Biochemist: This site on endoribonuclease YbeY from Alphaproteobacteria mixes oily side chains with serine hydroxyls and carboxylates. How does a 65-residue minibinder cover the first without stranding the others away from water?

The target is: MTSEDPFLADLYPLPLECLASISIDEAHWQLHSETLHVRTQAILAATLLHVLPLLEVTSAPETSEVEVSFLFTGDAEVQVLNREYRGKDKPTNVLSFPDTELTQENLAEALTFNEPLVLGDIAFAEETIKTEATEQNKSFLDHATHLTIHGVLHLLGYDHIEEADAEEMEQLEVQILTKLNIDNPYYLSDS

The starting binder is: MLEEVLRLARRLRDQMPPELRRQVEAFARREDLRGTAYGEFLMRRLIRALKRVELEARRKAVAVQ

The predicted pose of the binder on its target:
């Protein structure tokens, strides 16, 4: 078994601890399961490092910890979740389930009341993501990395309902992807 | 994690919303989910919901004092 990608894991020191709690379906993501834990943890750390200062979370108690719950599964399970929580009986590439009481304005305070502070959950549908990566001429892992950043930004209160908000969210995604050496996905999708 | 879900649910029986109680009971009957990634994910969501109920119950107890 080859070692995981330790360079990626060491690049992103944070002023607080973060934890990706990861569940990988036995029937899905298996070509990547050896690296998913390290990669997902690194992507979470990179996203938080980039965004928390923008949300004015510049210092926290030494014992502060942030957690995100991840499910790497397939279209069938994501479709069930989409139906049960969104009322839409169809698959989608990723679902984010933010903490309903957490806002950008109360995030710093929430860290003092919770150990850990759980931002929410993200579930990934392998088949849809694989199809999208092929259609957009992206590697599977690059596309999954973008969607992971996207999902974490949702948990941090970003959305893309209005054009200005969508632009801000896209700029953050590109900036974080650049730090991870992944090409801007928005230029690649214009063909 | 199932044991933790059931322990929290028992402790919070009187404070738990009916919808959450229904979800815990439905999950407990899903033996097919035990040991699965989907089951683990759902249990983390249930534990989080139960801990939120516990926090709210403590806040109410302090406010009454």
């Amino acid at each position: 078994m080859t070692s995981e990608d330790p360079f990626l894991a060491d690049l992103y020191p944070l002023p607080l601890e973060c934890l990706a709690s990861i569940s990988i379906d036995e029937a899905h993501w298996q070509l990547h399961s050896e690296t998913l834990h390290v990669r997902t943890q690194a992507i979470l750390a990179a996203t938080l490092l980039h965004v928390l200062p923008l949300l004015e979370v510049t210092s926290a108690p030494e014992t502060s910890e942030v957690e995100v719950s991840f499910l790497f599964t397939g279209d069938a399970e994501v479709q069930v979740l989409n139906r049960e929580y969104r009322g839409k009986d169809k698959p989608t590439n990723v679902l984010s389930f933010p903490d309903t009481e957490l806002t950008q304005e109360n995030l710093a305070e929430a860290l003092t009341f919770n150990e850990p502070l759980v931002l929410g959950d993200i579930a990934f549908a392998e088949e849809t993501i694989k199809t999208e990566a092929t259609e957009q001429n992206k590697s599977f892992l690059d596309h999954a990395t973008h969607l992971t950043i996207h999902g974490v930004l949702h948990l941090l209160g970003y959305d893309h309902i209005e054009e200005a908000d969508a632009e801000e969210m896209e700029q953050l995604e590109v900036q974080i992807l650049t730090k991870l050496n992944i090409d801007n996905p928005y230029y690649l999708s214009d063909s | 994690m199932l044991e933790e879900v059931l322990r929290l649910a028992r402790r919070l029986r009187d404070q738990m919303p009916p919808e959450l109680r229904r979800q815990v009971e439905a999950f407990a009957r899903r033996e097919d989910l035990r040991g699965t990634a989907y089951g683990e994910f759902l249990m983390r969501r249930l534990i989080r919901a139960l801990k939120r109920v516990e926090l709210e119950a403590r806040r109410k107890a302090v406010a009454v004092q």

Structural biologist: The structures and binding effects here are a prediction model's presumably sensible guesses, and none is measured. The binder starts by presenting its third helix. Its F41 sits among target F70, L71, L81, F97 and D121, with A37 and Y38 packing nearby. Its E40 and R44 hydrogen-bond to the target's serine-bearing strands, while its R45, R48 and R52 pair with target aspartates. Each variant is compared with the parent, the best design so far, and substitutions always refer to the binder.

Biochemist: What does F41Y/L42K/R48A do to complex formation?

Structural biologist: It is predicted to be strongly disfavoured, with no reliable placement of the binder. The well-packed F41 gains a hydroxyl, a charge replaces the leucine grazing target L81, and R48 can no longer pair with target D121. Any of these could be costly.

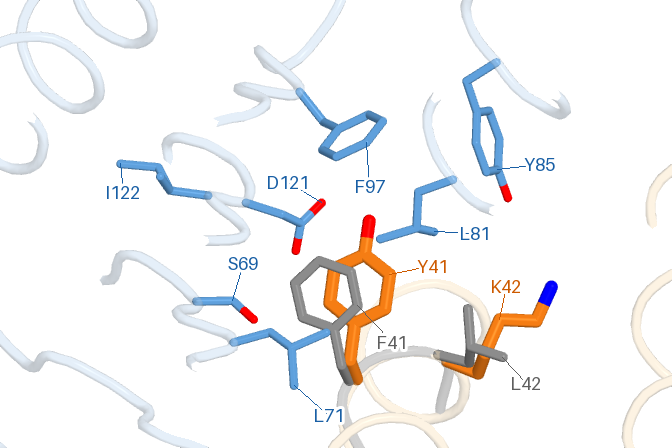
F41Y and L42K overlaid on the parent's pose, with old side chains gray, new ones orange and target residues, including L71, L81 and F97, blue. Only one of the repeated predictions is pictured each time, with dashes for its possible hydrogen bonds; the text counts only contacts that most of the models share.

Biochemist: How would R44L change engagement with the target?

Structural biologist: It greatly weakens predicted engagement, leaving no convincing complex. R44 hydrogen-bonds to target S23, S69 and the F70 backbone. Leucine's side chain cannot donate hydrogen bonds, so losing that network is the likely cause.

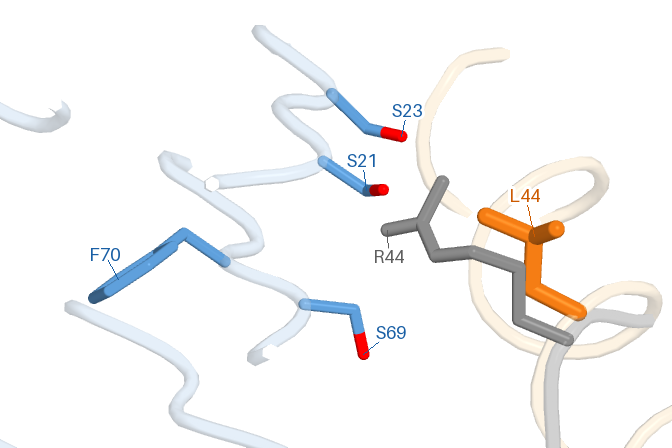
R44L beside target S21, S23, S69 and F70.

Biochemist: Judge R30E: does binding drop?

Structural biologist: No, it is expected to hold about steady. Neither side chain makes a lasting target contact from the second helix, which may explain why reversing the charge is tolerated. The parent stays.

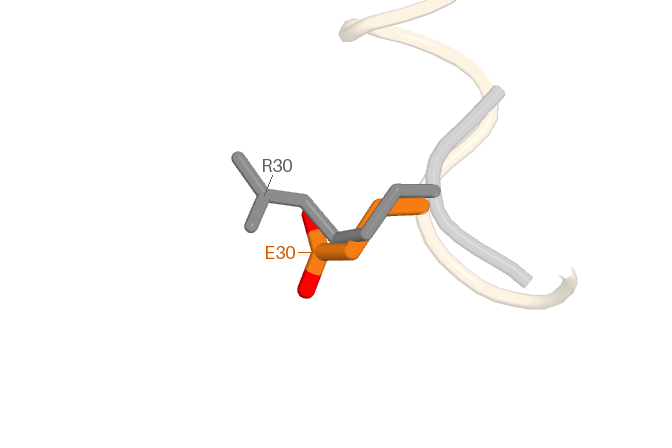
R30E, with no target residue near enough to draw.

Biochemist: What is the forecast for complex formation with A37P/E40R/F41Q/R45A?

Structural biologist: It is predicted to be heavily disfavoured, and the binder finds no clear position. Proline may distort the helix where A37 meets target S23, I24 and D25, and glutamine puts an amide in F41's oily surroundings. E40's bond to target S23 and R45's salt bridge to target D121 are also at stake, so blame cannot be assigned.

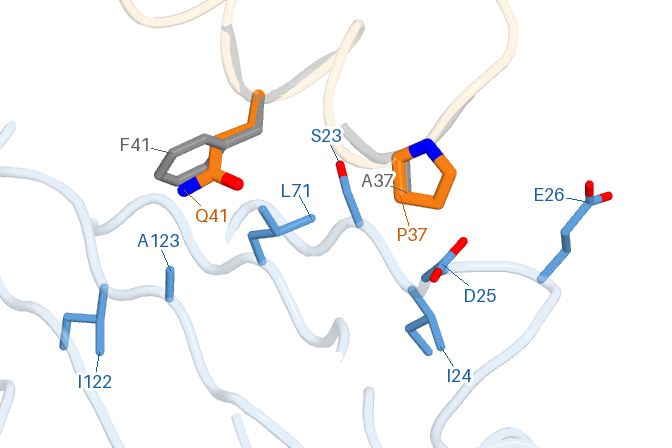
F41Q and A37P overlaid on the parent's pose, near target S23, I24, D25 and L71.

Biochemist: How does engagement respond to A37L/Y38H/L42K?

Structural biologist: It weakens sharply in the prediction, which offers no trustworthy arrangement. Leucine may crowd the spot that alanine fits, histidine may replace Y38 poorly against target L71, E77 and L81, and lysine brings charge toward that same L81.

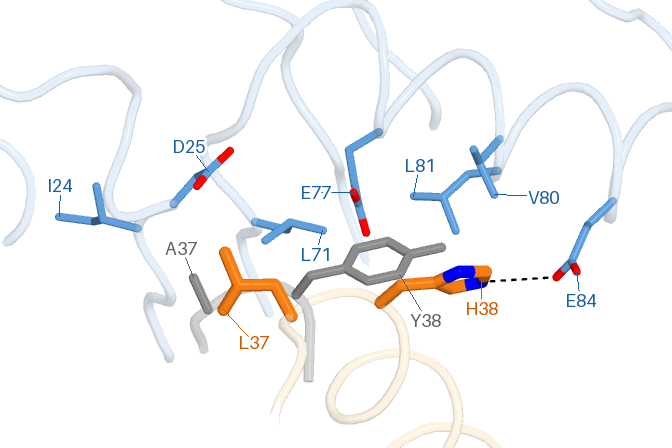
Y38H and A37L near target I24, D25, L71, E77 and L81.

Biochemist: Does binding fall with E40R/L42Y/R52Y?

Structural biologist: Yes, predicted binding falls steeply, and the new contacts are too uncertain to read. Tyrosine cannot keep R52's salt bridge to target D99. The variant also reverses the charge beside target S23 and adds bulk near target L81.

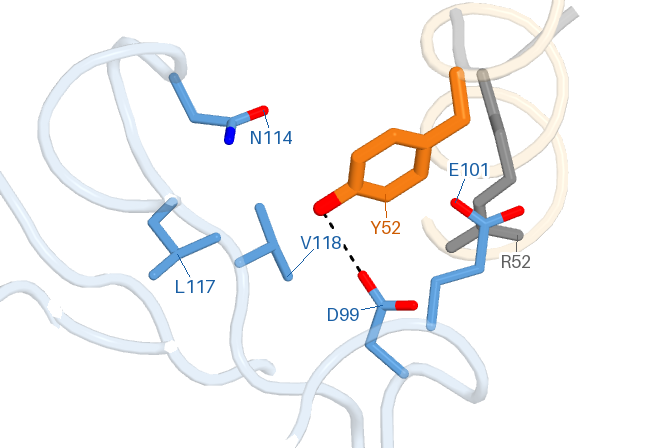
R52Y near target D99, E101 and V118.

Biochemist: Predict the effect of Y38F/R48L/R52K on complex formation.

Structural biologist: It is predicted to be strongly disfavoured, without a dependable binding geometry. Y38F and R52K are chemically mild, whereas R48L removes the charge paired with target D121. That makes R48L my suspect, though it is not isolated.

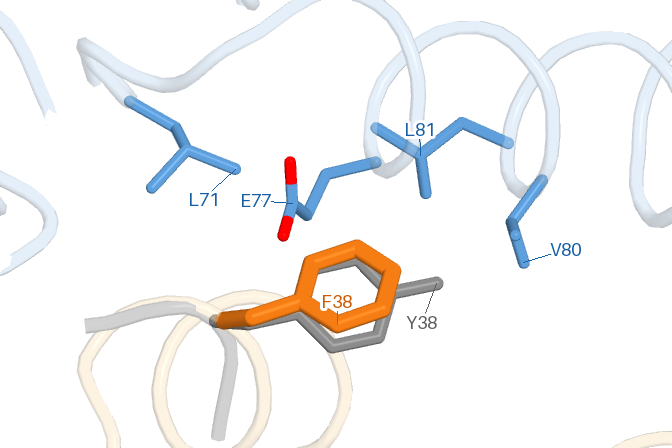
Y38F beside target L71, E77, V80 and L81.

Biochemist: What happens to engagement with F41A?

Structural biologist: Modelled engagement becomes far weaker, and no settled complex emerges. A methyl group cannot fill the space the ring occupies between target L71, L81 and F97. Since this substitution comes alone, it suggests that F41 is an anchor.

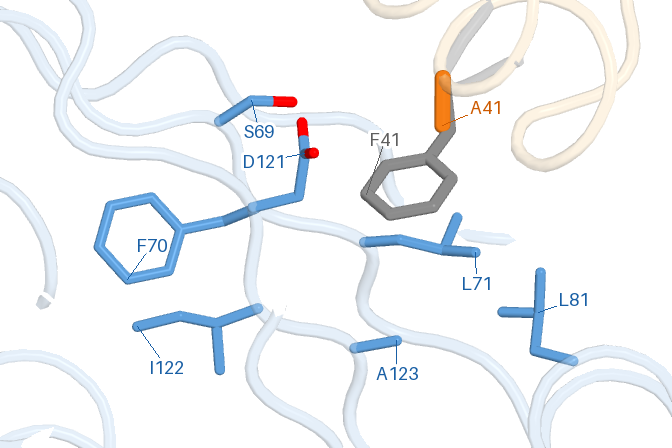
F41A overlaid on the parent's pose, among target F70, L71, L81 and D121.

Biochemist: Take Y38L/R45M/R52K: does binding drop?

Structural biologist: No, it is predicted to climb, and this becomes the parent. L38 keeps tyrosine's contacts with target E77 and L81 but leaves L71. M45 gives up a salt bridge yet still lies against target F97 and D121, and K52 retains the pairing with target D99. Binder F41 now also reaches target I122 and A123, and binder Q23 meets target Y85. Together the substitutions may let the anchor seat more fully.

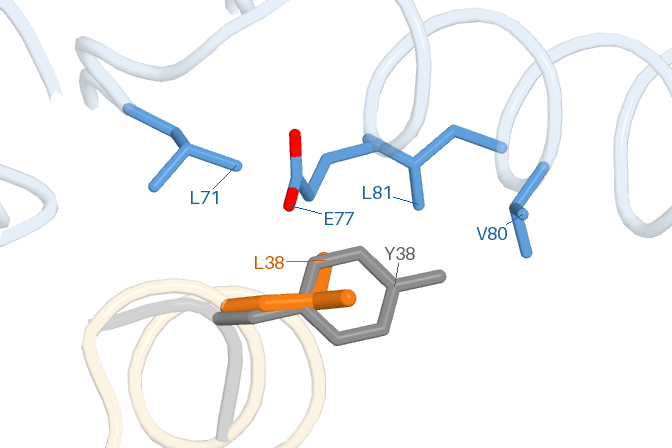
Y38L beside target L71, E77, V80 and L81.

Biochemist: How does complex formation fare with R58I?

Structural biologist: It is predicted to be essentially unaffected, so the parent stays. Neither residue holds a target contact from the fourth helix. Binder L38 loses touch with target E77, and binder L42 with target L81, at no evident cost.

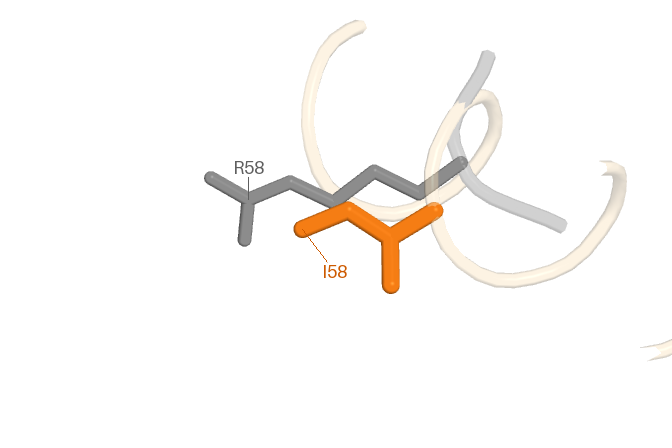
R58I, with no target residue within drawing range.

Biochemist: How would Q23I/F41Y/R44E alter engagement?

Structural biologist: It is expected to weaken severely, with no credible docking. Glutamate cannot donate R44's hydrogen bonds and brings negative charge to an acidic site. The anchor's added hydroxyl may hurt too, as may replacing Q23 against target Y85.

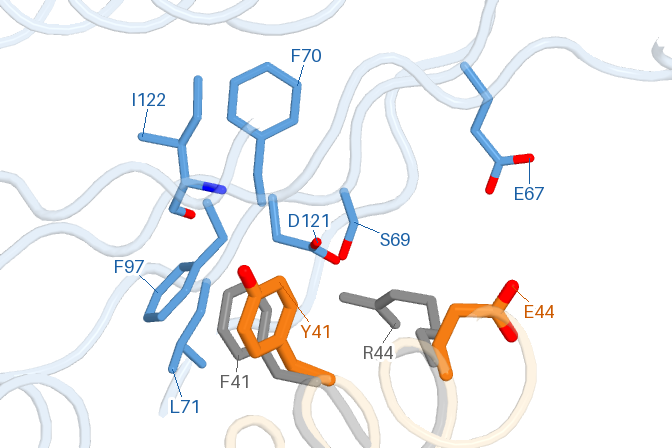
F41Y and R44E overlaid on the parent's pose, near target E67, S69, F70 and D121.

Biochemist: Is binding lower with F41M/R44H/K52R?

Structural biologist: Yes, predicted binding drops. M41 retains part of the ring's packing but loses target F70, L81 and I122, while H44 keeps none of arginine's contacts. Binder A37 leaves its patch, and binder R30 approaches the like charge of target R83. R52 still pairs with target D99 and touches E101, and binder R22 gains a salt bridge to target E84, but these apparently cannot compensate.

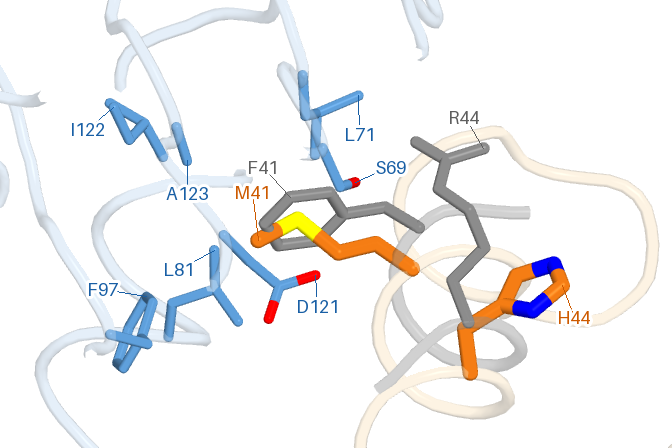
F41M and R44H near target S69, L71, F97 and D121.

Biochemist: What do you expect of complex formation with R30E/L33E/V53G/E54D?

Structural biologist: It is predicted to be favoured, and all four substitutions carry forward. None of these positions steadily touches the target, before or after. Elsewhere, binder M45 and K60 meet target Y85, and K52 gains a salt bridge to target E101. Binder Q23 and L42 leave Y85, and L42 also leaves target L81. The loop substitutions at 53 and 54 might reposition the fourth helix, but no single change can be credited.

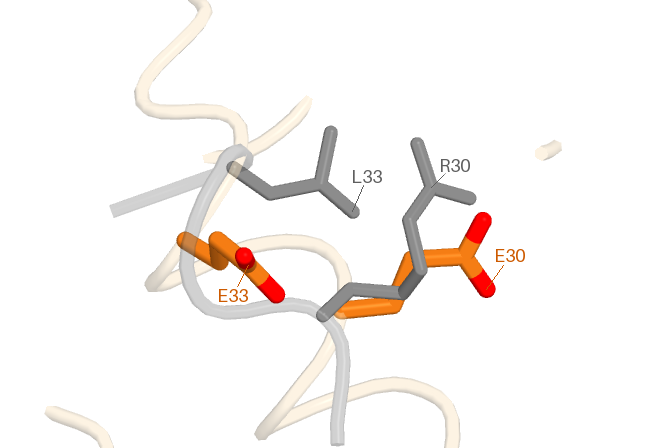
R30E and L33E with the old binder overlaid on the new pose, and no target residue close enough to show.

Biochemist: What would A37F/E40Y/A57V/A61K do to engagement?

Structural biologist: It greatly weakens computed engagement, and the binder's placement becomes uncertain. Every side chain grows, at 37 and 40 near target S23, and at 57 and 61 near target Y85, to which A61 makes a backbone hydrogen bond. Crowding is plausible at either spot.

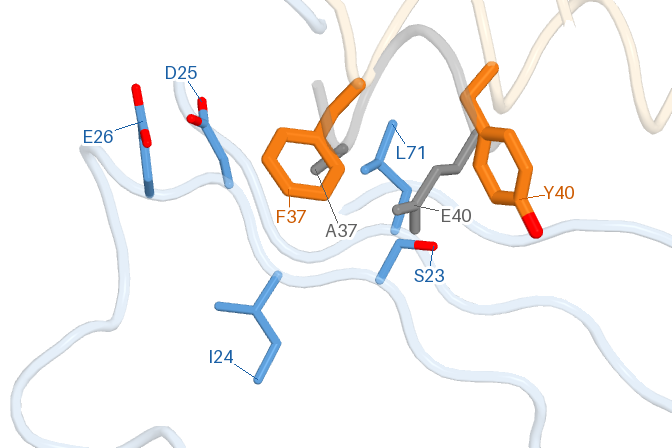
A37F and E40Y near target S23, I24, D25 and L71.

Biochemist: Judge E40K/K52Y/A61K: does binding decline?

Structural biologist: Yes, it is predicted to decline sharply, and the binder shifts. K40 only brushes target S23, Y52 loses the salt bridges to target D99 and E101, and K61 loses the backbone bond to target Y85. Binder K60 and V64 also lift off target Y85 and L81, suggesting that several supports give way together.

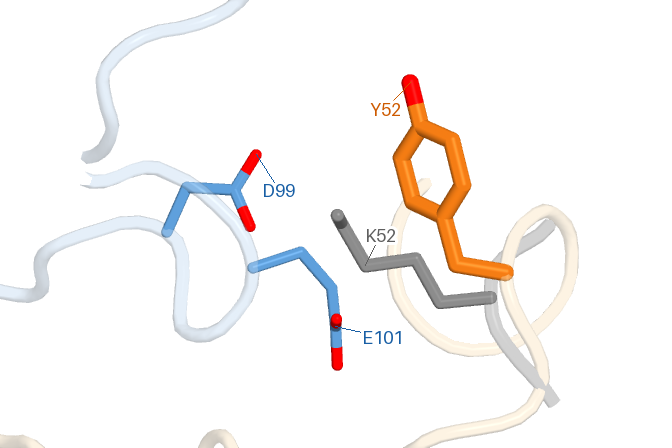
K52Y beside target D99 and E101.

Biochemist: And complex formation with A37V/E40L/R44K/R48Q?

Structural biologist: It is predicted to be heavily disfavoured, with no well-defined complex. Lysine keeps R44's charge but lacks its branched array of hydrogen-bond donors. Leucine cannot bond to target S23, glutamine cannot form a salt bridge with target D121, and valine adds bulk at 37. Their separate costs are unknown.

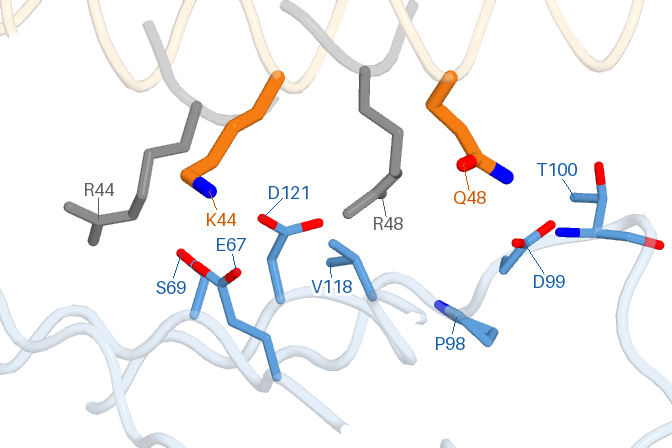
R44K and R48Q overlaid on the parent's pose, near target S69, V118 and D121.

Biochemist: How does L38V/E40Q/A63F affect engagement?

Structural biologist: It weakens predicted engagement. V38 trades target L81 for L71 and E77, and Q40 keeps the bond to target S23. Where alanine only grazes target E84, F63 rests against Y85 and F97, and binder R48 gains a bond to that F97's backbone. However, binder F41 and V64 both lose target L81, and A61 loses its bond to target Y85. Those losses may outweigh the gains.

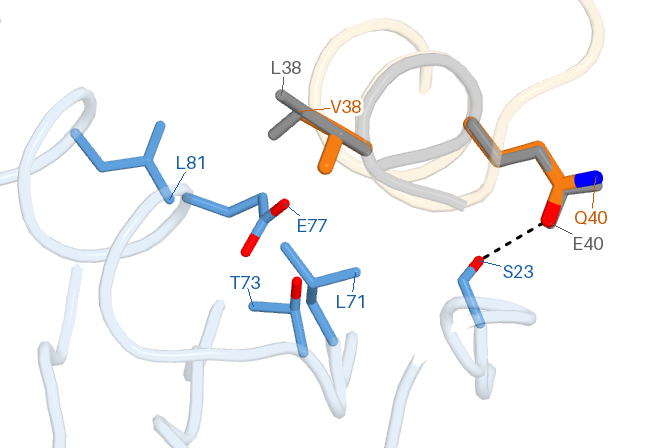
L38V and E40Q near target S23, L71, E77 and L81.

Biochemist: On the present parent, does binding drop with R58I?

Structural biologist: No, it is predicted to rise, and the substitution is kept. Position 58 still has no stable target contact. Binder R44 loses a bond to the target's S21 backbone, and K52 its salt bridge to target E101, so the contacts do not explain the gain. The same substitution is neutral on the earlier parent, so its effect may depend on the surrounding sequence.

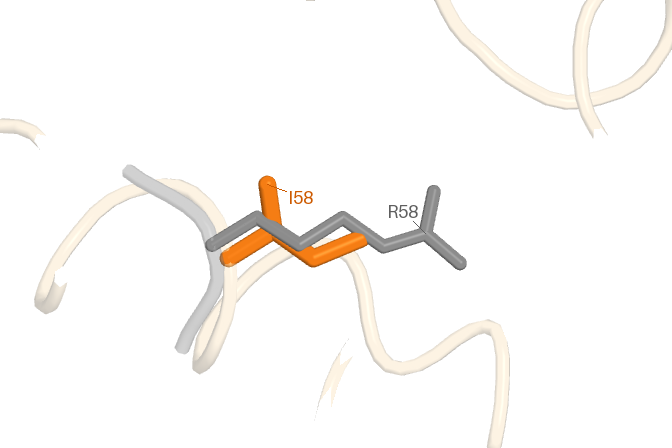
R58I, with no target residue close enough to appear.

Biochemist: Which design comes out best overall?

Structural biologist: That one, which carries R30E/L33E/Y38L/R45M/R52K/V53G/E54D/R58I. It is predicted to bind far better than the start, with a confidently modelled interface.

Its sequence is: MLEEVLRLARRLRDQMPPELRRQVEAFAREEDERGTALGEFLMRMLIRALKKGDLEAIRKAVAVQ

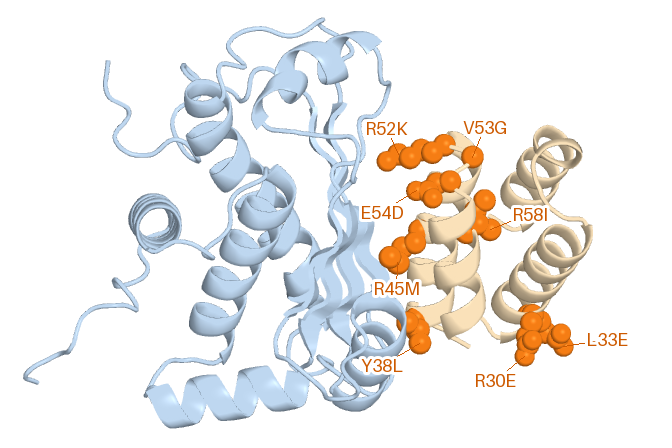
The whole final complex, with the target pale blue, the binder pale orange and side chains that differ from the start as orange spheres.

Biochemist: So what does this target want from a binder?

Structural biologist: The predictions favour a helix with phenylalanine at 41, filling the patch around target L71, L81 and F97, and arginine at 44, bonding to target S23, S69 and the F70 backbone. Single substitutions support both choices.

The other interface preferences come from combined changes and are less certain. They point to a small residue at 37, a hydrogen-bond partner for target S23 at 40, leucine at 38 against target L81, and methionine at 45 against target Y85 and F97. Arginine at 48 and lysine at 52 meet target D121 and D99, respectively. From the fourth helix, binder K60, A61 and V64 cover the region around target Y85.

The predictions argue against shrinking the anchor or making it polar, replacing R44, adding bulk at 37 or 61, and removing the positive charges at 48 and 52. They favour keeping target L81 covered, and leave room for gains at positions outside the interface.